# Mutating a minibinder against an ANME-2 phosphoesterase

The target is a phosphoesterase from the unclassified ANME-2 cluster.

Target sequence: MKITVISDTHLRPGQPIEILPRPLLDMLASSDMIVHAGDFVSLQCYNELQDINNLVGVAGNTDSREIRHMLPEHTTFEAEGIRIGVTHRGQLSVVDMTGLGYLARELEVDLLIFGHIHRPRLHKSGDITLLCPGSPTSPRQSEPSAAELMIEDGEVSAAIVNFQGKVCGSTEFARSLGRN

Starting binder: RRYRVEVYDAEKQEQKEYTVESPEEARKLVKEKFGDNVNIDVDSYEDDGVIFENWYVFDKDGDFVADVEIPV

Predicted complex (target, then binder):
């Protein structure tokens, strides 16, 4: 199973998902599902992603009232024996790896996907993995990014995928994916 | 003291860095760029021992227009 993980797309009403890097759009369409860790901003972004593929999402702090009413703050699911949680910023007023680790244990997950920080992170804390895909539109001291999960036979591998500039070339995207 | 603030303008889809001498100057900068009637929500994030204050800027209609990151 292949999962594309994104977060913090920050697309306002009238800003279509075609603003996202082209290689990311290809990843979203070709994966088995999409996980979005919050801050779509607009219902348009949510609806357009849902039209592309199966979507699991959570509400973030900048999401419209409609999204916050429709989506949970945290969710969990299982994929091929891997327990996966999704949150935007966790439960605490300060977002840190310790607080996210406590949430992951409370949710009883092997992997916790989070957003909010706009930086890619892949962090192991004991038996728990914490993954942030970063942001494809508004990265903070990083390149535009997403993540890809490959799950087979109860094993998970995760990769951060970087995109350069506002428009990523297909050649550069292919090299980023090949560098596992 | 100088503060390096990162401002993301969601309407323009642009991120820029500014240097200010106080958090008060950062608030003035936000009001000059996005309007005097903006609402600012604040939270914080810790990464590798560094704490960042994050400002989320909403216009008078409650729509998200910008965010700001300030190291503290």
């Amino acid at each position: 199973m292949k999962i594309t993980v994104i977060s913090d797309t920050h697309l306002r009403p009238g800003q279509p998902i075609e603003i996202l890097p082209r290689p990311l759009l290809d990843m979203l369409a070709s994966s088995d599902m999409i996980v979005h860790a919050g801050d779509f901003v607009s219902l348009q972004c949510y609806n357009e992603l849902q039209d592309i593929n199966n979507l699991v999402g959570v509400a973030g702090n900048t999401d419209s009232r409609e999204i916050r009413h429709m989506l949970p703050e945290h969710t969990t699911f299982e994929a091929e024996g891997i327990r996966i949680g999704v949150t935007h910023r966790g439960q605490l007023s300060v977002v840190d790896m310790t607080g996210l680790g406590y949430l992951a244990r409370e949710l009883e997950v092997d992997l916790l996907i989070f957003g909010h920080i706009h930086r890619p992170r892949l962090h192991k804390s004991g038996d728990i993995t914490l993954l942030c895909p970063g942001s494809p539109t508004s990265p903070r001291q990083s390149e535009p990014s997403a993540a890809e999960l490959m799950i087979e036979d109860g094993e998970v591998s995760a990769a951060i995928v970087n995109f350069q500039g506002k428009v990523c070339g297909s050649t550069e995207f292919a090299r980023s994916l090949g560098r596992n | 003291r100088r503060y390096r603030v990162e401002v993301y303008d969601a309407e323009k889809q642009e991120q820029k860095e500014y240097t200010v001498e106080s958090p008060e100057e950062a608030r003035k900068l936000v009001k000059e760029k996005f309007g005097d009637n903006v609402n600012i929500d604040v939270d914080s994030y810790e990464d590798d021992g560094v704490i960042f204050e994050n400002w989320y800027v909403f216009d008078k209609d409650g729509d998200f227009v910008a965010d700001v990151e300030i190291p503290v």

Every structure and outcome here is a computed prediction, with nothing measured in a lab.

## Candidate 1

Q: Binder D67 and E69, on strand 5, form salt bridges with target R140 and R119, respectively. What does D67P/E69N do?

A: It ranks lower, so the starting binder remains the parent sequence. No reliable pose emerges. Losing two acids that face arginines may be responsible, as may putting proline in a strand.

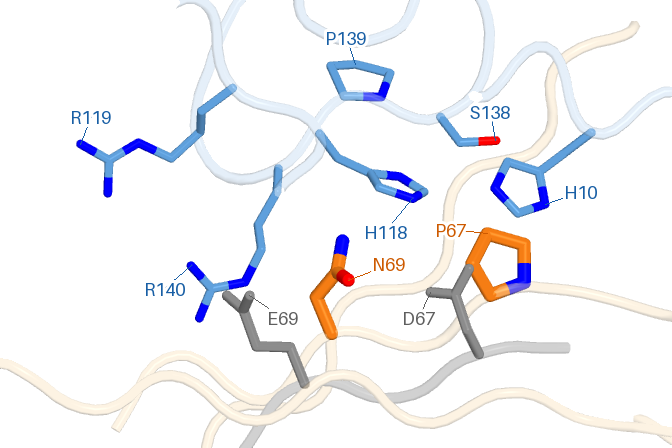
D67P/E69N near target R119 and R140, with old side chains gray, new ones orange and target residues blue. In every panel, a dashed line is a polar contact in that particular model; the text goes by what most predictions agree on, which may be fewer bonds.

## Candidate 2

Q: Binder F58, on strand 4, rests against target T62, while D67 pairs with target R140. How does F58Q/D67E fare?

A: The pair is predicted to impair binding and is dropped. Its placement is too uncertain to read contacts from. The charge is preserved, so the lost ring or the longer acid could be at fault.

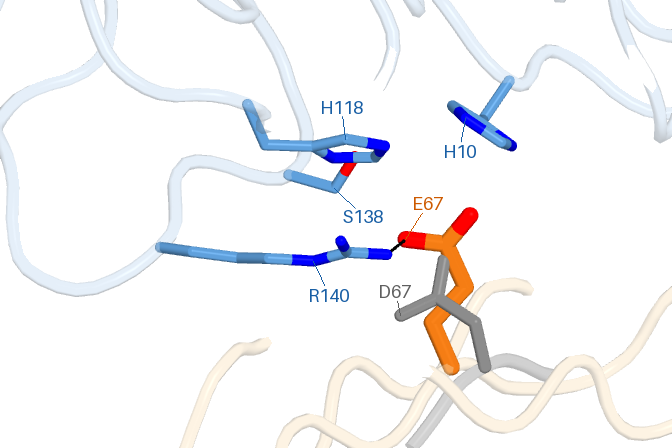
D67E near target H10 and R140.

## Candidate 3

Q: Binder Q13, on strand 2, hydrogen-bonds to target Q15 and the backbone of target H10. What follows from Q13I?

A: It is predicted to be neutral, and the parent sequence stays. I13 lies against target G14 in a shifted pose. New interactions, including a salt bridge from binder D48 to target R121, may offset the lost hydrogen bonds.

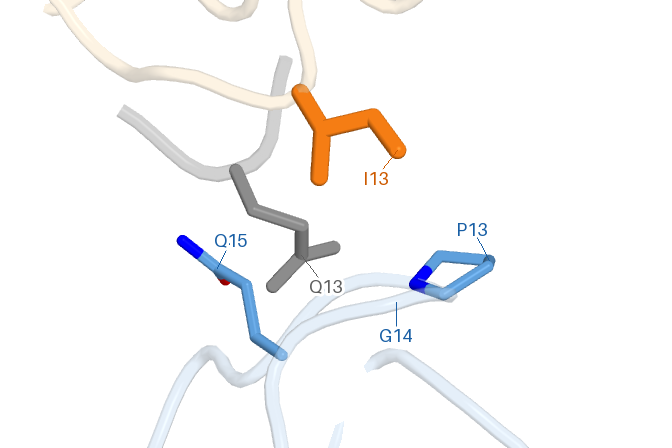
Q13I near target P13, G14 and Q15, with the old binder overlaid on the new pose.

## Candidate 4

Q: Binder Y8, on strand 1, touches target H10 and S138 and hydrogen-bonds to the H10 backbone. Binder loop residue F64 sits against target H10, V41 and T62. What is the effect of Y8F/F64Y?

A: It is predicted to boost binding greatly and becomes the parent sequence. F8 still touches target S138 but gives up its hydrogen bond. Y64 retains the ring contacts and adds a hydrogen bond to target H10. A hydroxyl may be better placed at 64, though the two mutations are not tested separately.

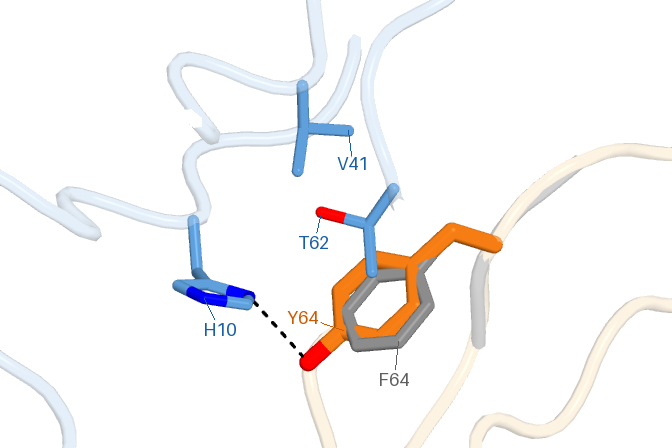
F64Y among target H10, V41 and T62.

## Candidate 5

Q: Binder E46, on strand 3, makes a backbone hydrogen bond with target V95 and lies near target D96. Binder I70, on strand 5, has no stable target contact. How does E46Q/I70M compare?

A: It ranks higher, and both mutations are carried forward. Q46 keeps the backbone bond, while M70 also lacks a lasting contact. Relief of repulsion from target D96 is the likeliest reason, but M70 could contribute.

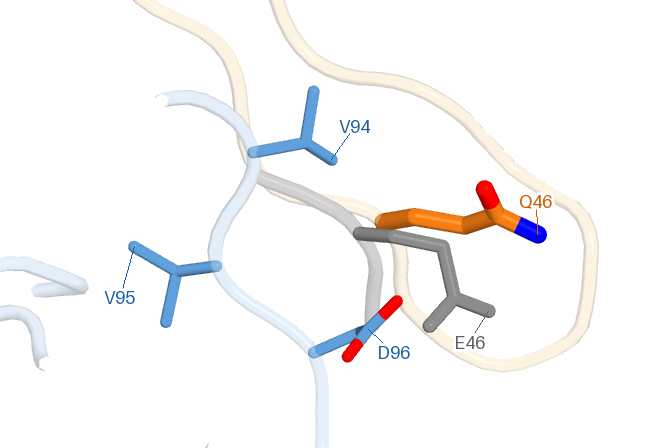
E46Q beside target V94, V95 and D96.

## Candidate 6

Q: Binder loop residue E11 hydrogen-bonds through its backbone to target Q15. Does E11D matter?

A: The ranking hardly moves, and the mutation is not kept. D11 preserves that bond and forms a salt bridge with target R12. Either acid seems adequate, perhaps because the backbone does the main work.

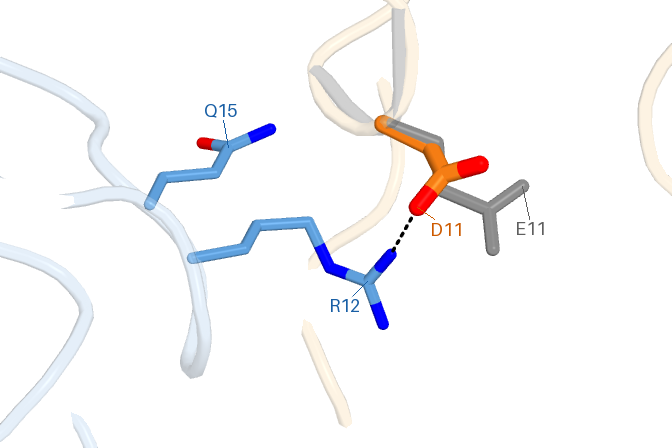
E11D beside target R12 and Q15.

## Candidate 7

Q: Binder E6, on strand 1, grazes target P139, R140 and Q141. Binder loop residue A10 touches target R12 and bonds through its backbone to target Q15. What does E6L/A10P do?

A: It is predicted to be strongly deleterious and is discarded. Neither new residue holds a target contact, the binder shifts, and neighboring E11 and Q13 lose hydrogen bonds to the target. Proline, which restricts the backbone and has no amide hydrogen, plausibly disrupts this loop, though L6 may share the blame.

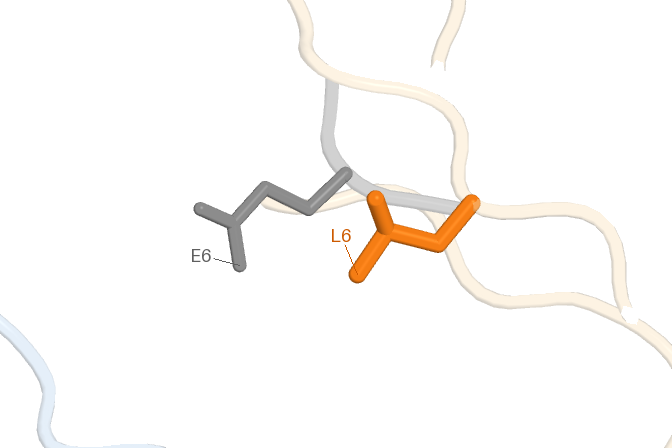
E6L, with the old binder overlaid on the new pose and no target residue close enough to draw.

## Candidate 8

Q: Binder Y45, on strand 3, packs against target V95 and I117, while E6 sits at the edge of the interface. How does E6K/Y45R rank?

A: It ranks far lower, leaving the parent sequence in place. K6 only brushes target Q141, and R45 lands near target R119. Binder S44 loses its backbone bond to target V95, and binder E69 its salt bridge to R119. Lost packing and added positive charge on an arginine-rich surface probably both hurt.

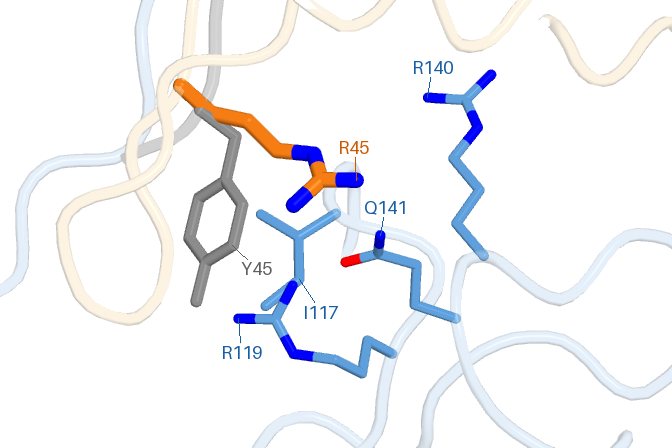
Y45R near target I117, R119 and R140, with the old binder overlaid on the new pose.

## Candidate 9

Q: Binder F52, on strand 4, leans on target R119. What comes of F52E?

A: It is predicted to leave binding about the same and is set aside. E52 forms a salt bridge with target R119 while binder E69 loses its own, so the arginine may simply be trading partners.

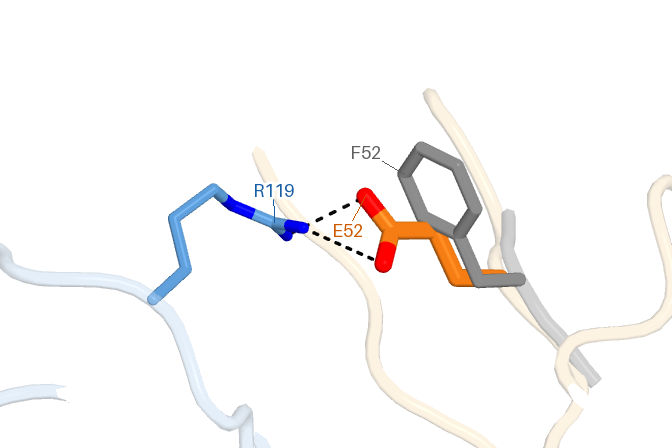
F52E beside target R119.

## Candidate 10

Q: Binder Q15, on strand 2, hydrogen-bonds to the backbone of target P139, and binder Y64 to target H10. What is the result of Q15K/Y64F?

A: The pair is predicted to diminish binding and is not adopted. K15 keeps the P139 bond. F64 packs as before but loses the H10 bond, and binder S44 lets go of the target V95 backbone. The missing hydroxyl is a plausible cause, as is the extra positive charge.

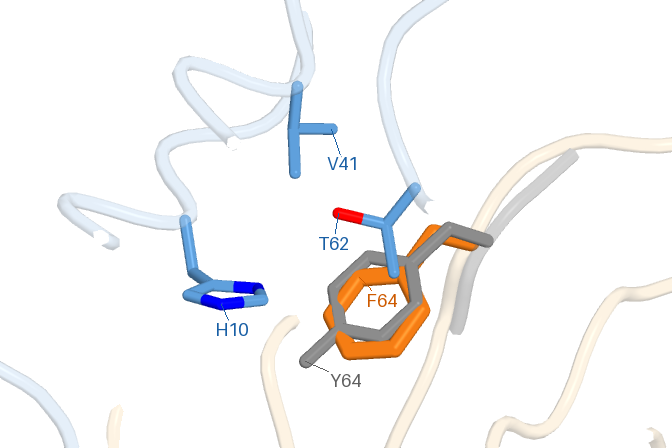
Y64F among target H10, V41 and T62.

## Candidate 11

Q: Binder F8 touches target S138, and binder Y45 covers target V95 and I117. How does F8L/Y45K fare?

A: It ranks lower, so the parent sequence stands. L8 still reaches S138, but K45 only skims target H116 and I117, and binder S44 again loses its backbone bond. The resemblance to candidate 8 suggests that a flexible, basic side chain replaces this ring poorly, although both candidates carry a second mutation.

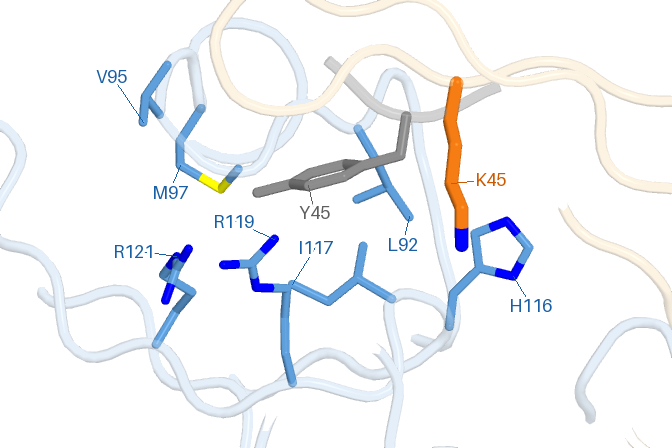
Y45K near target V95, H116, I117 and R119.

## Candidate 12

Q: Binder E6 makes only glancing contact with target P139, R140 and Q141. What does E6M do?

A: It is predicted to be neutral and is left behind. M6 has no persistent target contact. The acid appears dispensable, which points toward A10P and Y45R as the main problems in candidates 7 and 8.

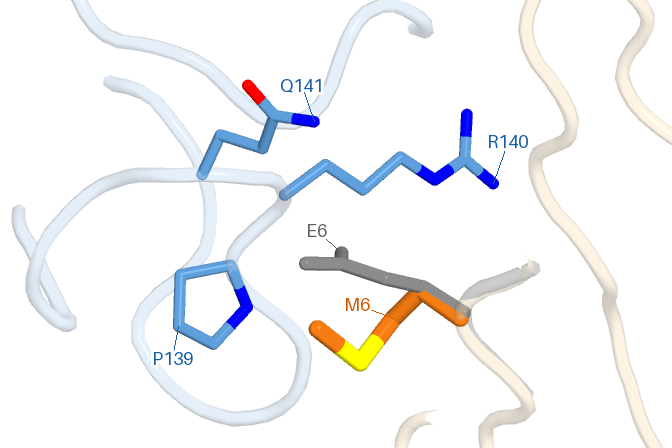
E6M near target P139, R140 and Q141.

## Candidate 13

Q: Binder Y64 packs against target H10, V41 and T62 and hydrogen-bonds to H10. What happens with Y64S?

A: It is predicted to impair binding severely and is rejected. S64 keeps a backbone bond to target R12 and touches V41, but loses H10 and T62. Binder D67 also leaves target R140 and bonds to H10. A hydroxyl apparently cannot serve here without the ring that fills the space and positions it.

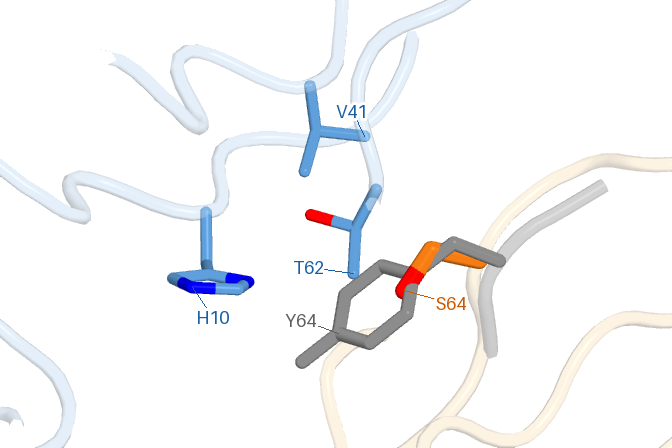
Y64S among target H10, V41 and T62.

## Candidate 14

Q: Binder Q13 hydrogen-bonds to target H10 and Q15 and touches target I19, while binder Y64 also bonds to H10. How does Q13L/Y64F compare?

A: It ranks lower and is not retained. The pose moves, L13 settles against target G14, and both bonds to H10 disappear. Since Q13I is neutral in an earlier background and both Y64F candidates fall, the missing tyrosine hydroxyl is the stronger suspect.

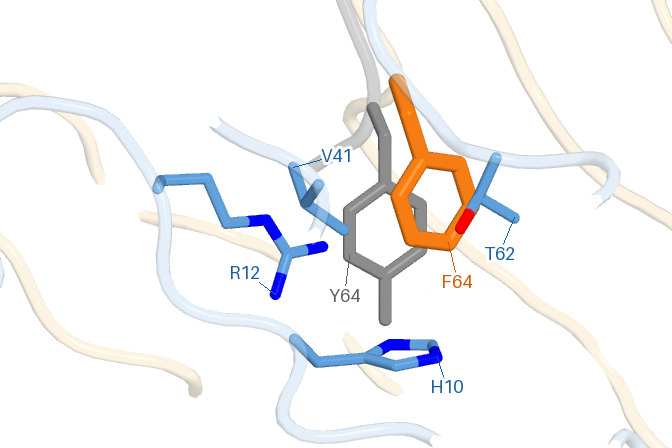
Y64F near target H10, R12, V41 and T62.

## Candidate 15

Q: Binder Y56, on strand 4, lies against target T62 and H116. What is the effect of Y56D?

A: It is predicted to improve binding and becomes the parent sequence. D56 still touches T62 and gains a hydrogen bond to target N61. Binder N54 now packs against target H116, Y45 bonds to target R140, and D47 pairs with target R119, although F58 leaves T62. The smaller, acidic side chain may let its neighbors fit this basic surface better.

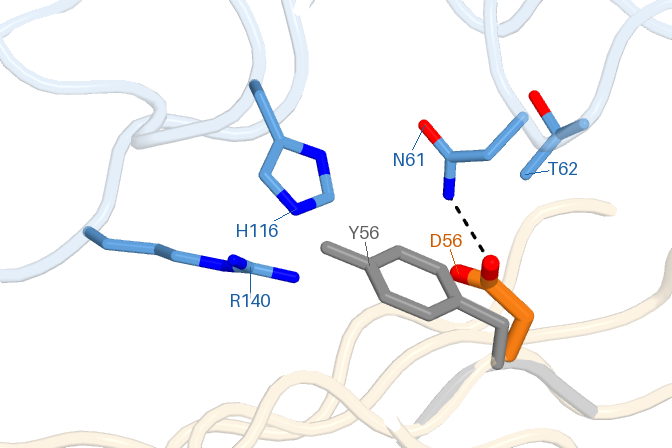
Y56D near target N61, T62, H116 and R140.

## Candidate 16

Q: Binder S44, on strand 3, touches target V94 and bonds to the target V95 backbone, while binder F52 rests on target R119. What does S44R/F52Y do?

A: It ranks about level, and the parent sequence is unchanged. R44 loses the V94 contact but keeps the backbone bond, and Y52 still rests on R119. Preserving those two interactions may be enough.

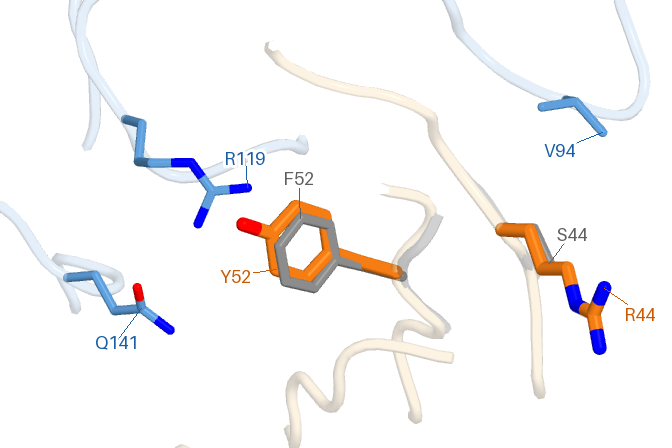
S44R/F52Y near target V94, R119 and Q141.

## Candidate 17

Q: Binder loop residue D63 lightly contacts target R12, and binder D67 forms a salt bridge with target R140. How does D63N/D67N fare?

A: It is predicted to diminish binding sharply and is dropped. N63 holds no contact, N67 makes only a hydrogen bond to R140, and binder F8 and A10 lose contacts as the pose shifts. Removing two negative charges near arginines is the likely cause, with neither mutation's share isolated.

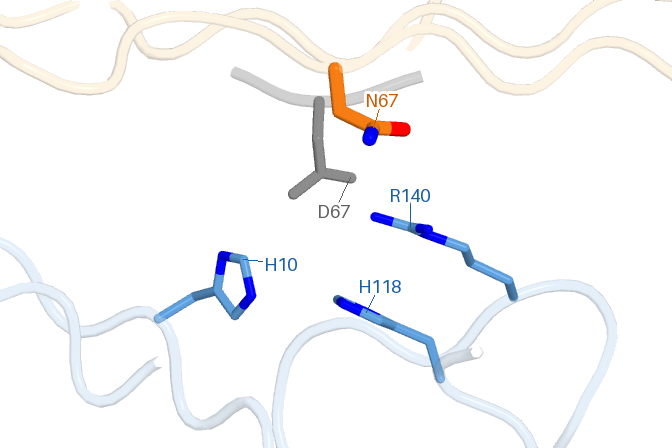
D67N near target H10, H118 and R140.

## What this target wants from a binder

The best design is candidate 15, carrying Y8F/E46Q/Y56D/F64Y/I70M. It ranks far higher than the start, and its interface is predicted with confidence.

Final binder: RRYRVEVFDAEKQEQKEYTVESPEEARKLVKEKFGDNVNIDVDSYQDDGVIFENWDVFDKDGDYVADVEMPV

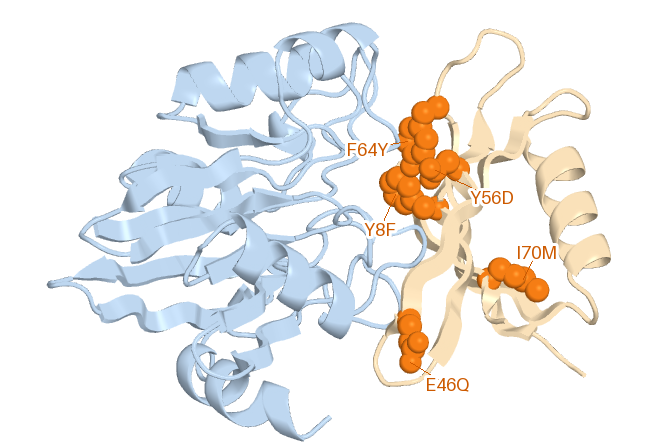
The final complex, with the target pale blue, the binder pale orange and the side chains that differ from the start as orange spheres.

The predictions favor tyrosine at binder position 64, packed against target H10, V41 and T62 and hydrogen-bonded to H10. They also favor keeping binder Y45 over target V95 and I117, flanked by backbone bonds from positions 44 and 46 to V95, and a small acid at 56 beside target N61.

Acids face the target's arginines: binder D43 pairs with R89, D47 with R119 and R121, D67 with R140, and E69 with R119. D43 and D47 are never mutated, and every change at 67 ranks lower, always alongside another mutation. Near target D96, an uncharged residue at binder position 46 appears preferable.

Binder positions 6, 11, 13, 44 and 52 tolerate at least some substitution. The predictions argue against losing the ring at 64 and, on evidence from paired mutations, against removing its hydroxyl, placing a basic residue at 45, putting proline at 10, or neutralizing the acids at 63 and 67 together.